# Fitting a nanobody to a NifU N-terminal domain protein

A tryptophan, with its broad indole ring, sits in a helix of our target among leucines, phenylalanines, a glutamate and a glutamine, with strands and loops nearby. The target is a NIF system FeS cluster assembly NifU N-terminal domain-containing protein from Pseudomonadota, possibly a single domain of it. The binder is a 118-residue nanobody (VHH). Nothing here has been tested at the bench: every structure and every effect on binding is a model's prediction.

Target: MNQRDAFYDNTHVMKDSRMSDGFTVEQTSKSNGMWLKLFSRLDPEGRTEVHYHVHGCPHLIAITSMAIRDTQKKSIQELETLDIKKYAKIIDLPKNKKRPSFFVGRCFKRMYKAFQEGLILWNFQLQIMRSKDLKQIF

Starting nanobody: QVQLVETGGGLVQPGGSLKLSCAASGSSVSDYMMGWYRQAPGKQRELVATMTNVGLTFSEDSVKGRFTISRDNAKNTVYLQMNSLKPEDTAVYYCNALTSGRGIQVYWGQGTQVTVSS

In silico complex, binder last:
Amino acid sequence: MNQRDAFYDNTHVMKDSRMSDGFTVEQTSKSNGMWLKLFSRLDPEGRTEVHYHVHGCPHLIAITSMAIRDTQKKSIQELETLDIKKYAKIIDLPKNKKRPSFFVGRCFKRMYKAFQEGLILWNFQLQIMRSKDLKQIF
Amino acid sequence: QVQLVETGGGLVQPGGSLKLSCAASGSSVSDYMMGWYRQAPGKQRELVATMTNVGLTFSEDSVKGRFTISRDNAKNTVYLQMNSLKPEDTAVYYCNALTSGRGIQVYWGQGTQVTVSS
Repeated sequence: MNQRDAFYDNTHVMKDSRMSDGFTVEQTSKSNGMWLKLFSRLDPEGRTEVHYHVHGCPHLIAITSMAIRDTQKKSIQELETLDIKKYAKIIDLPKNKKRPSFFVGRCFKRMYKAFQEGLILWNFQLQIMRSKDLKQIF
Repeated sequence: QVQLVETGGGLVQPGGSLKLSCAASGSSVSDYMMGWYRQAPGKQRELVATMTNVGLTFSEDSVKGRFTISRDNAKNTVYLQMNSLKPEDTAVYYCNALTSGRGIQVYWGQGTQVTVSS
């Protein structure tokens, strides 16, 4: 996708206000007029699916669109290395206008942490629920 | 604190199907690892299926391919679709919710009876 297409790409915009089996991350900066909500889950093969709603300046929308595309069908480990700053370079974000890049970066880091916590809880809880010590819980 | 109410149990013939529902109130199911357990008379309660909000699922070997756990966050509800039911599936089915972290708290519903017999 060329630089200009990123401002108009809505492929992964969430078409409904809900995702039935996933989690959400929402971030707002009222002082900067920015809002981003991510709708995230794993598919049956353990790969990411992410949709979004965004409100703000065109640079915020474009950075979000590019970042979202790169978070589809990934392992959770691959999300850790996502570099939002490269999208800022692709759209020639002015050096004195870095707030949209930092805002998206914080939101995606929160999404990564939520995925990571879900895996940790899964492994821990499943061990307890299957162990002989389950009797002590009941 | 979350409250859980199971519905959808009943009497069904072998080979039949049922869909159990676990409606949650007081908190969002998206904050919990959700699970289904069952307890047959004279037996200990056993895990049937469980699911996280990130999409990972587990099912006991005896029900794999027959039972599917799912959830709908908008309705704050978790489901257990049970197909190809057998008499040994007869039990009280319980929904539960577990919190994150090392201070695990477990919340249980009151259960719904499933009876599979001719």

Residues are numbered sequentially along each chain, not by an antibody scheme. Each candidate is built on the incumbent, the best design so far, and compared with it. At the outset, the model cannot place the nanobody on the target with confidence.

## L56→I

The L56→I variant is predicted to bind more weakly than the incumbent. This CDR2 swap keeps the side chain greasy but moves its branch next to the backbone. Neither version docks convincingly, so contacts cannot explain the drop.

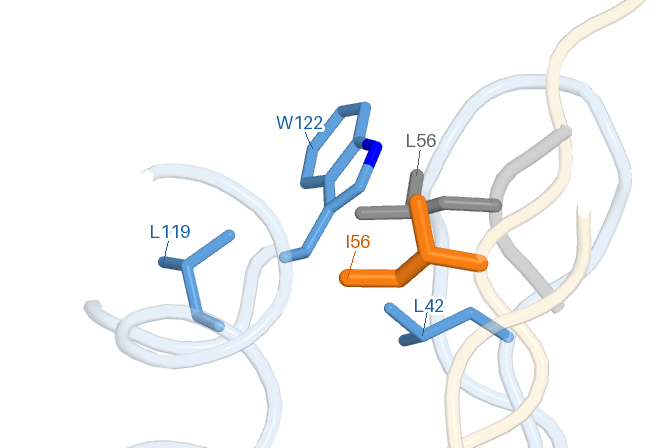
L56→I near target L42, L119 and W122, with the old side chain gray, the new one orange and target residues blue. Only one of the repeated predictions is pictured each time, with dashes for its possible hydrogen bonds; only those that persist from model to model count as bonds in the text.

## S30→D/L98→R

With S30→D/L98→R, the predicted grip on the target is looser than before. CDR1 gains a negative charge, and CDR3 trades a hydrocarbon for a positive one. The placement stays uncertain, and we cannot separate the two effects.

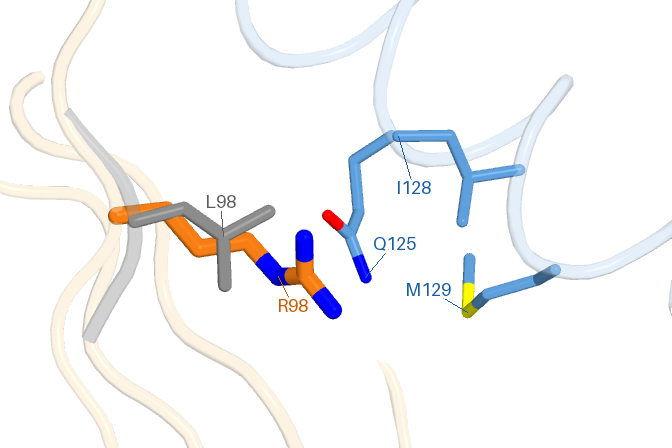
L98→R with target Q125, I128 and M129.

## F58→M

After F58→M, the computed affinity is about the same. A flexible, nonpolar chain replaces an aromatic ring in CDR2 without settling the pose. We keep the phenylalanine.

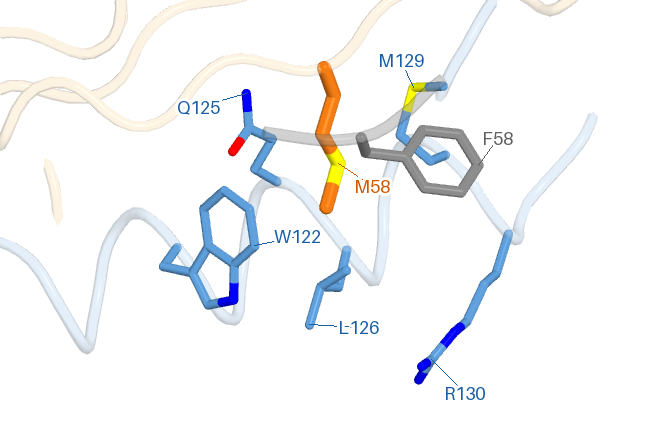
F58→M with target W122, Q125, L126, M129 and R130.

## L56→R

Next is L56→R, and modelled affinity worsens. The CDR2 leucine becomes long and charged, but there is no trustworthy interface in which to look for a cause.

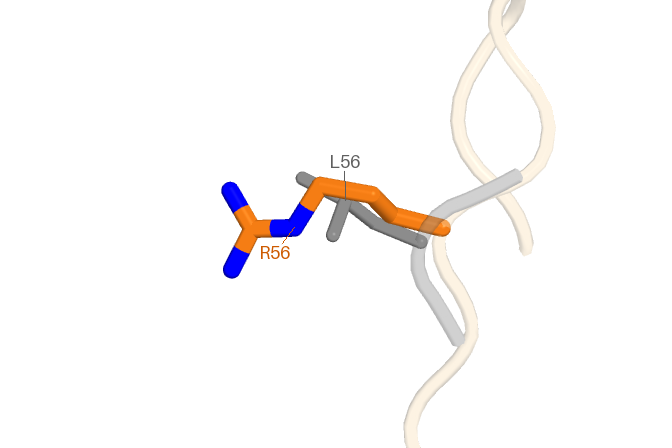
L56→R, with the old binder overlaid on the new pose and no target residue near enough to draw.

## T52→E

The T52→E variant is expected to bind more weakly than the incumbent. Glutamate brings length and charge to a small CDR2 position. The docking remains too doubtful to show whether either is responsible.

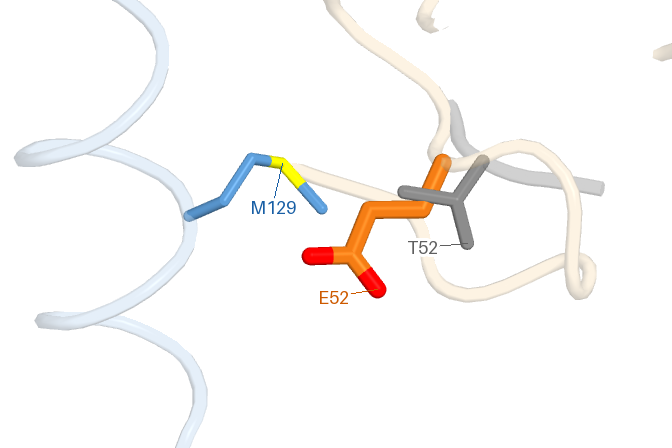
T52→E near target M129, with the old binder overlaid on the new pose.

## L56→G

With L56→G, the modelled grip is looser, and the pose is still unresolved. Glycine removes the side chain and frees the backbone. Since isoleucine and arginine also fall short, this position may prefer leucine's particular shape.

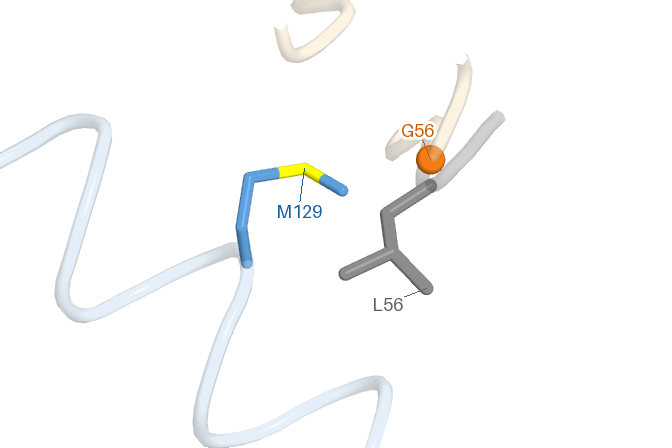
L56→G near target M129, with the old binder superposed on the new pose.

## S100→R

After S100→R, the predicted affinity is lower. A small CDR3 hydroxyl gives way to a bulky cation, with no reliable contacts on either side of the comparison. The starting design remains the incumbent.

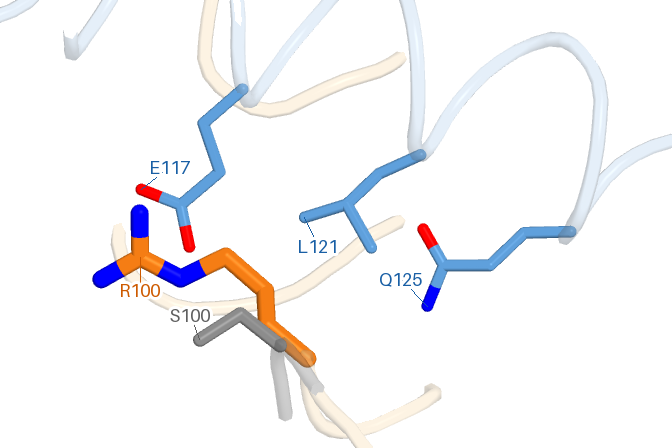
S100→R with target E117, L121 and Q125.

## T57→I

For T57→I, computed affinity improves, and we carry the swap forward. The model now commits to a pose, in which binder I57 only grazes target W122. So light a touch hardly explains the gain. Isoleucine keeps threonine's branching while dropping its hydroxyl, and it may help by shaping CDR2.

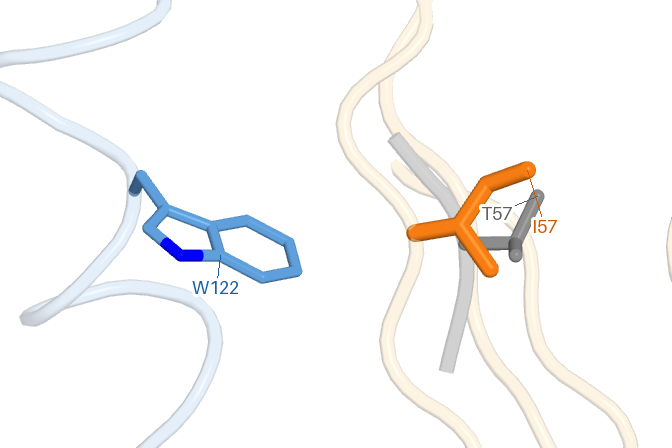
T57→I beside target W122.

## T52→A/V54→F

The T52→A/V54→F variant is predicted to bind more strongly than the incumbent, and it takes over. Binder A52 rests against target W122, as the threonine did. Binder V54 lay against target F23 and G118, whereas F54 lies against L42, F115 and G118. Both make a backbone-to-backbone hydrogen bond with target L42.

Elsewhere, binder N53 gains a backbone hydrogen bond with target G22, and binder S100 meets target L121. Binder L56 leaves target L119, while binder D72 and N73 lose hydrogen bonds to target S20.

Glycine leaves room on a helix surface, so the larger ring plausibly fills a hydrophobic hollow over target G118. The swaps arrive together, however, and neither can claim the credit.

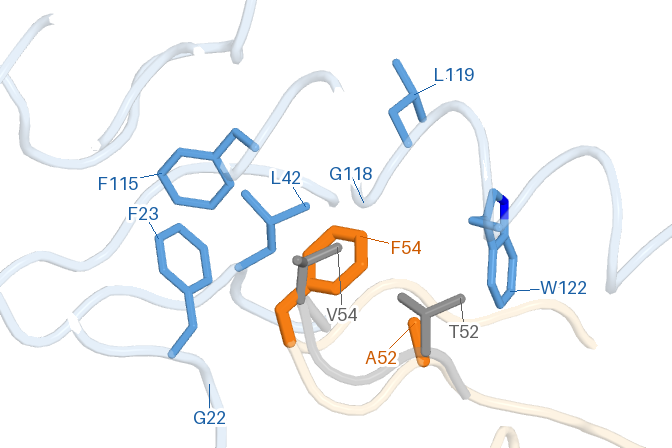
T52→A/V54→F with target G22, F23, L42, F115, G118, L119 and W122.

## I104→L

With I104→L, the predicted grip is essentially no tighter or looser than before. In CDR3, isoleucine touches target F124 and I128, while leucine keeps only I128. Binder Y37 also parts from target L134, and binder S100 from target L121. These contacts appear to be worth little here, and I104 stays.

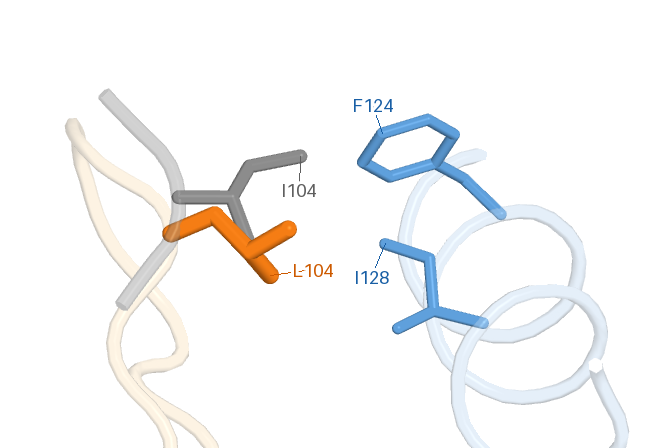
I104→L with target F124 and I128.

## S100→D

After S100→D, the modelled affinity is roughly unchanged. The serine sits against target L121, whereas aspartate merely brushes L121 and Q125. A charge may be tolerated because it is hardly buried. The incumbent stands.

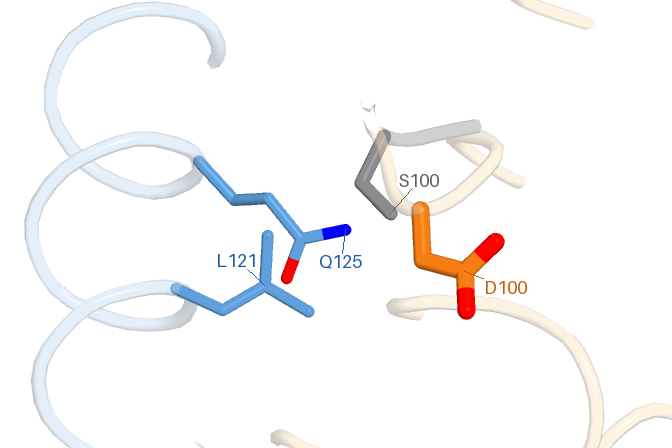
S100→D with target L121 and Q125.

## L98→V

For L98→V, predicted affinity worsens sharply. Leucine reaches from CDR3 to target Q125, I128 and M129, but the shorter valine reaches only M129. In the framework, binder Y37 loses its hydrogen bond to the target M129 backbone and its contact with L134, and binder R45 leaves target F138.

New contacts, of binder F54 with target L119 and W122 and of binder V106 with target F138, do not compensate. In this pose, leucine's reach seems to matter, and we retain it.

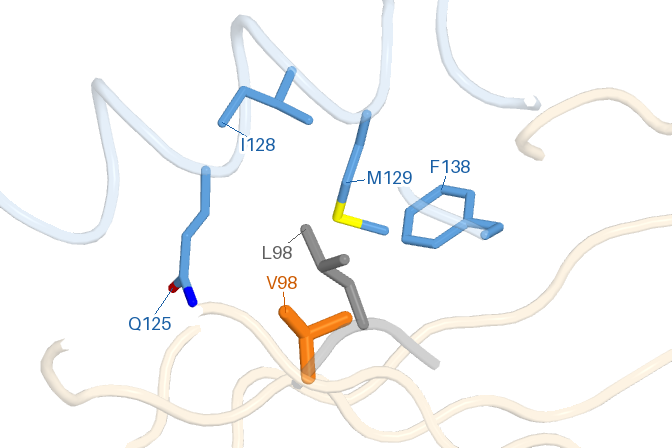
L98→V with target Q125, I128, M129 and F138.

## M33→P

The M33→P variant is expected to bind far more strongly and becomes the incumbent. Methionine stretches from CDR1 across target W122, Q125, L126 and M129. Proline sits against L121 and W122, and the whole pose shifts.

Binder S30 now touches target F23, and binder T50 hydrogen-bonds to target Q125. Binder N53 exchanges its bond with target G22 for one to the A114 backbone. Binder Y37 loses its bond to target M129, and binder L98 leaves target I128.

Proline stiffens a loop, and its compact ring packs well against aromatics, so it may let the nanobody seat more snugly on the helix. Notice that a side chain can touch less and still give the better prediction.

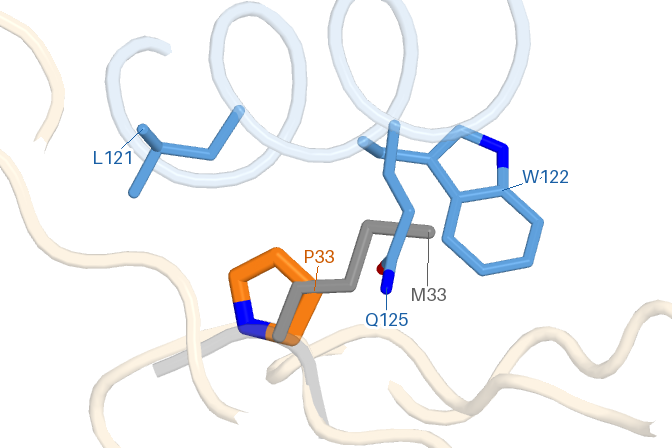
M33→P with target L121, W122 and Q125, the old binder overlaid on the new pose.

## S30→L/S100→D

With S30→L/S100→D, the computed grip is much looser, and the pair is discarded. Binder S30 touched target F23, but leucine finds no lasting partner. Binder D100 keeps the serine's contact with target L121 while bringing its negative charge close to target E117. Binder L98 gains contact with L121, and binder N73 loses a backbone hydrogen bond to target S20.

Repulsion is a plausible cost. Aspartate made little difference before the pose shifted, when it had no such close approach to E117. Still, the swap in CDR1 could account for some or all of the loss.

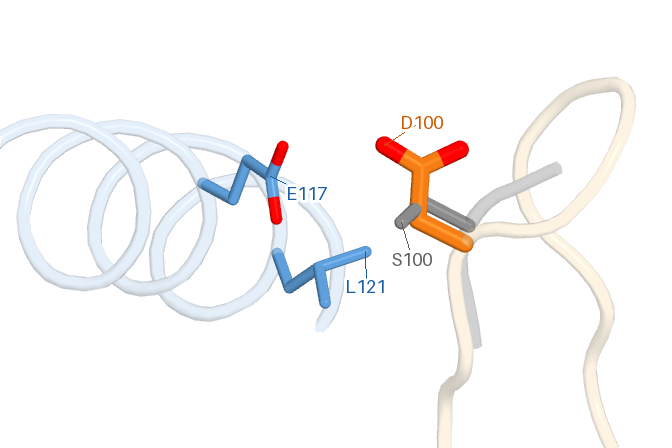
S100→D with target E117 and L121.

## F58→Y

After F58→Y, the expected affinity is about the same. Phenylalanine contacts target W122, L126 and M129, while tyrosine keeps W122 and L126 and its hydroxyl gains no hydrogen bond to the target. Taken with the methionine result, this suggests a position that accepts various large, mostly nonpolar side chains. F58 remains.

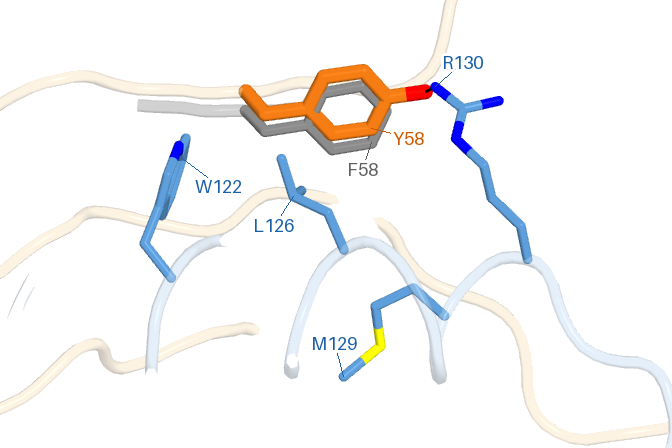
F58→Y with target W122, L126, M129 and R130.

## L98→V

For L98→V on the P33 background, modelled affinity improves, and the swap is kept. Leucine here lies against target F124 and Q125, and valine against L121 and Q125. Binder P33 gains contact with Q125, binder Y37 hydrogen-bonds to the Q125 backbone, and binder R45 meets target M129. Meanwhile, binder S30 leaves target F23, binder L47 leaves M129, and binder T50 loses its bond to Q125.

The same swap was predicted to be very costly beside M33, and the two backgrounds differ only at that position. Presumably the shifted pose suits a shorter side chain, where the earlier one needed leucine's reach.

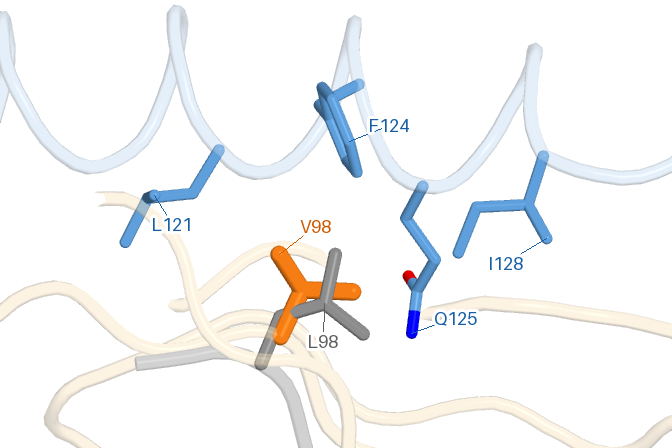
L98→V with target L121, F124, Q125 and I128.

## The resulting design

The best design carries M33→P/T52→A/V54→F/T57→I/L98→V. It is predicted to bind far better than the start, and its interface is modelled with confidence.

Final nanobody: QVQLVETGGGLVQPGGSLKLSCAASGSSVSDYPMGWYRQAPGKQRELVATMANFGLIFSEDSVKGRFTISRDNAKNTVYLQMNSLKPEDTAVYYCNAVTSGRGIQVYWGQGTQVTVSS

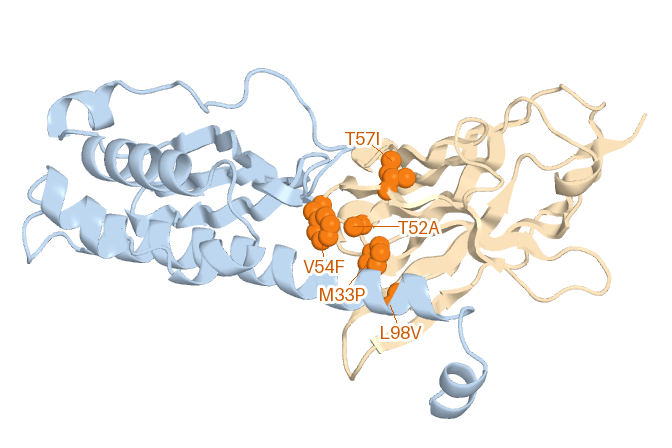
The final complex, target pale blue and binder pale orange, with side chains that differ from the start as orange spheres.

## What this target wants

The predictions favor a nonpolar cradle around target W122, built from compact binder P33 and A52 and larger L56 and F54, with a hydrogen bond from T50. Binder F54 also covers target G118 and its neighbors F23, R41, L42, F115 and L119, while pairing backbones with L42. Isoleucine is favored at binder position 57, apparently indirectly.

Along the helix, the favored binder side chains are hydrophobic: F58 at target L126, V98 at L121 and Q125, I104 at L121 and F124, and V106 at I128. Framework Y37, R45 and W108 cover target M129.

Polar groups complete the modelled fit. Binder N96 and Y37 hydrogen-bond to target Q125, S100 to E117, and N53 to the A114 backbone, while R71 and N73 hold the target loop around S20.

The predictions argue against replacing binder L56 or putting glutamate at 52, though that evidence comes from uncertain poses. At binder position 100 they favor keeping a small, neutral side chain: arginine fares worse, and aspartate risks repulsion from target E117. They also warn against judging position 98 alone, since valine is favored there with proline at 33 and disfavored with methionine.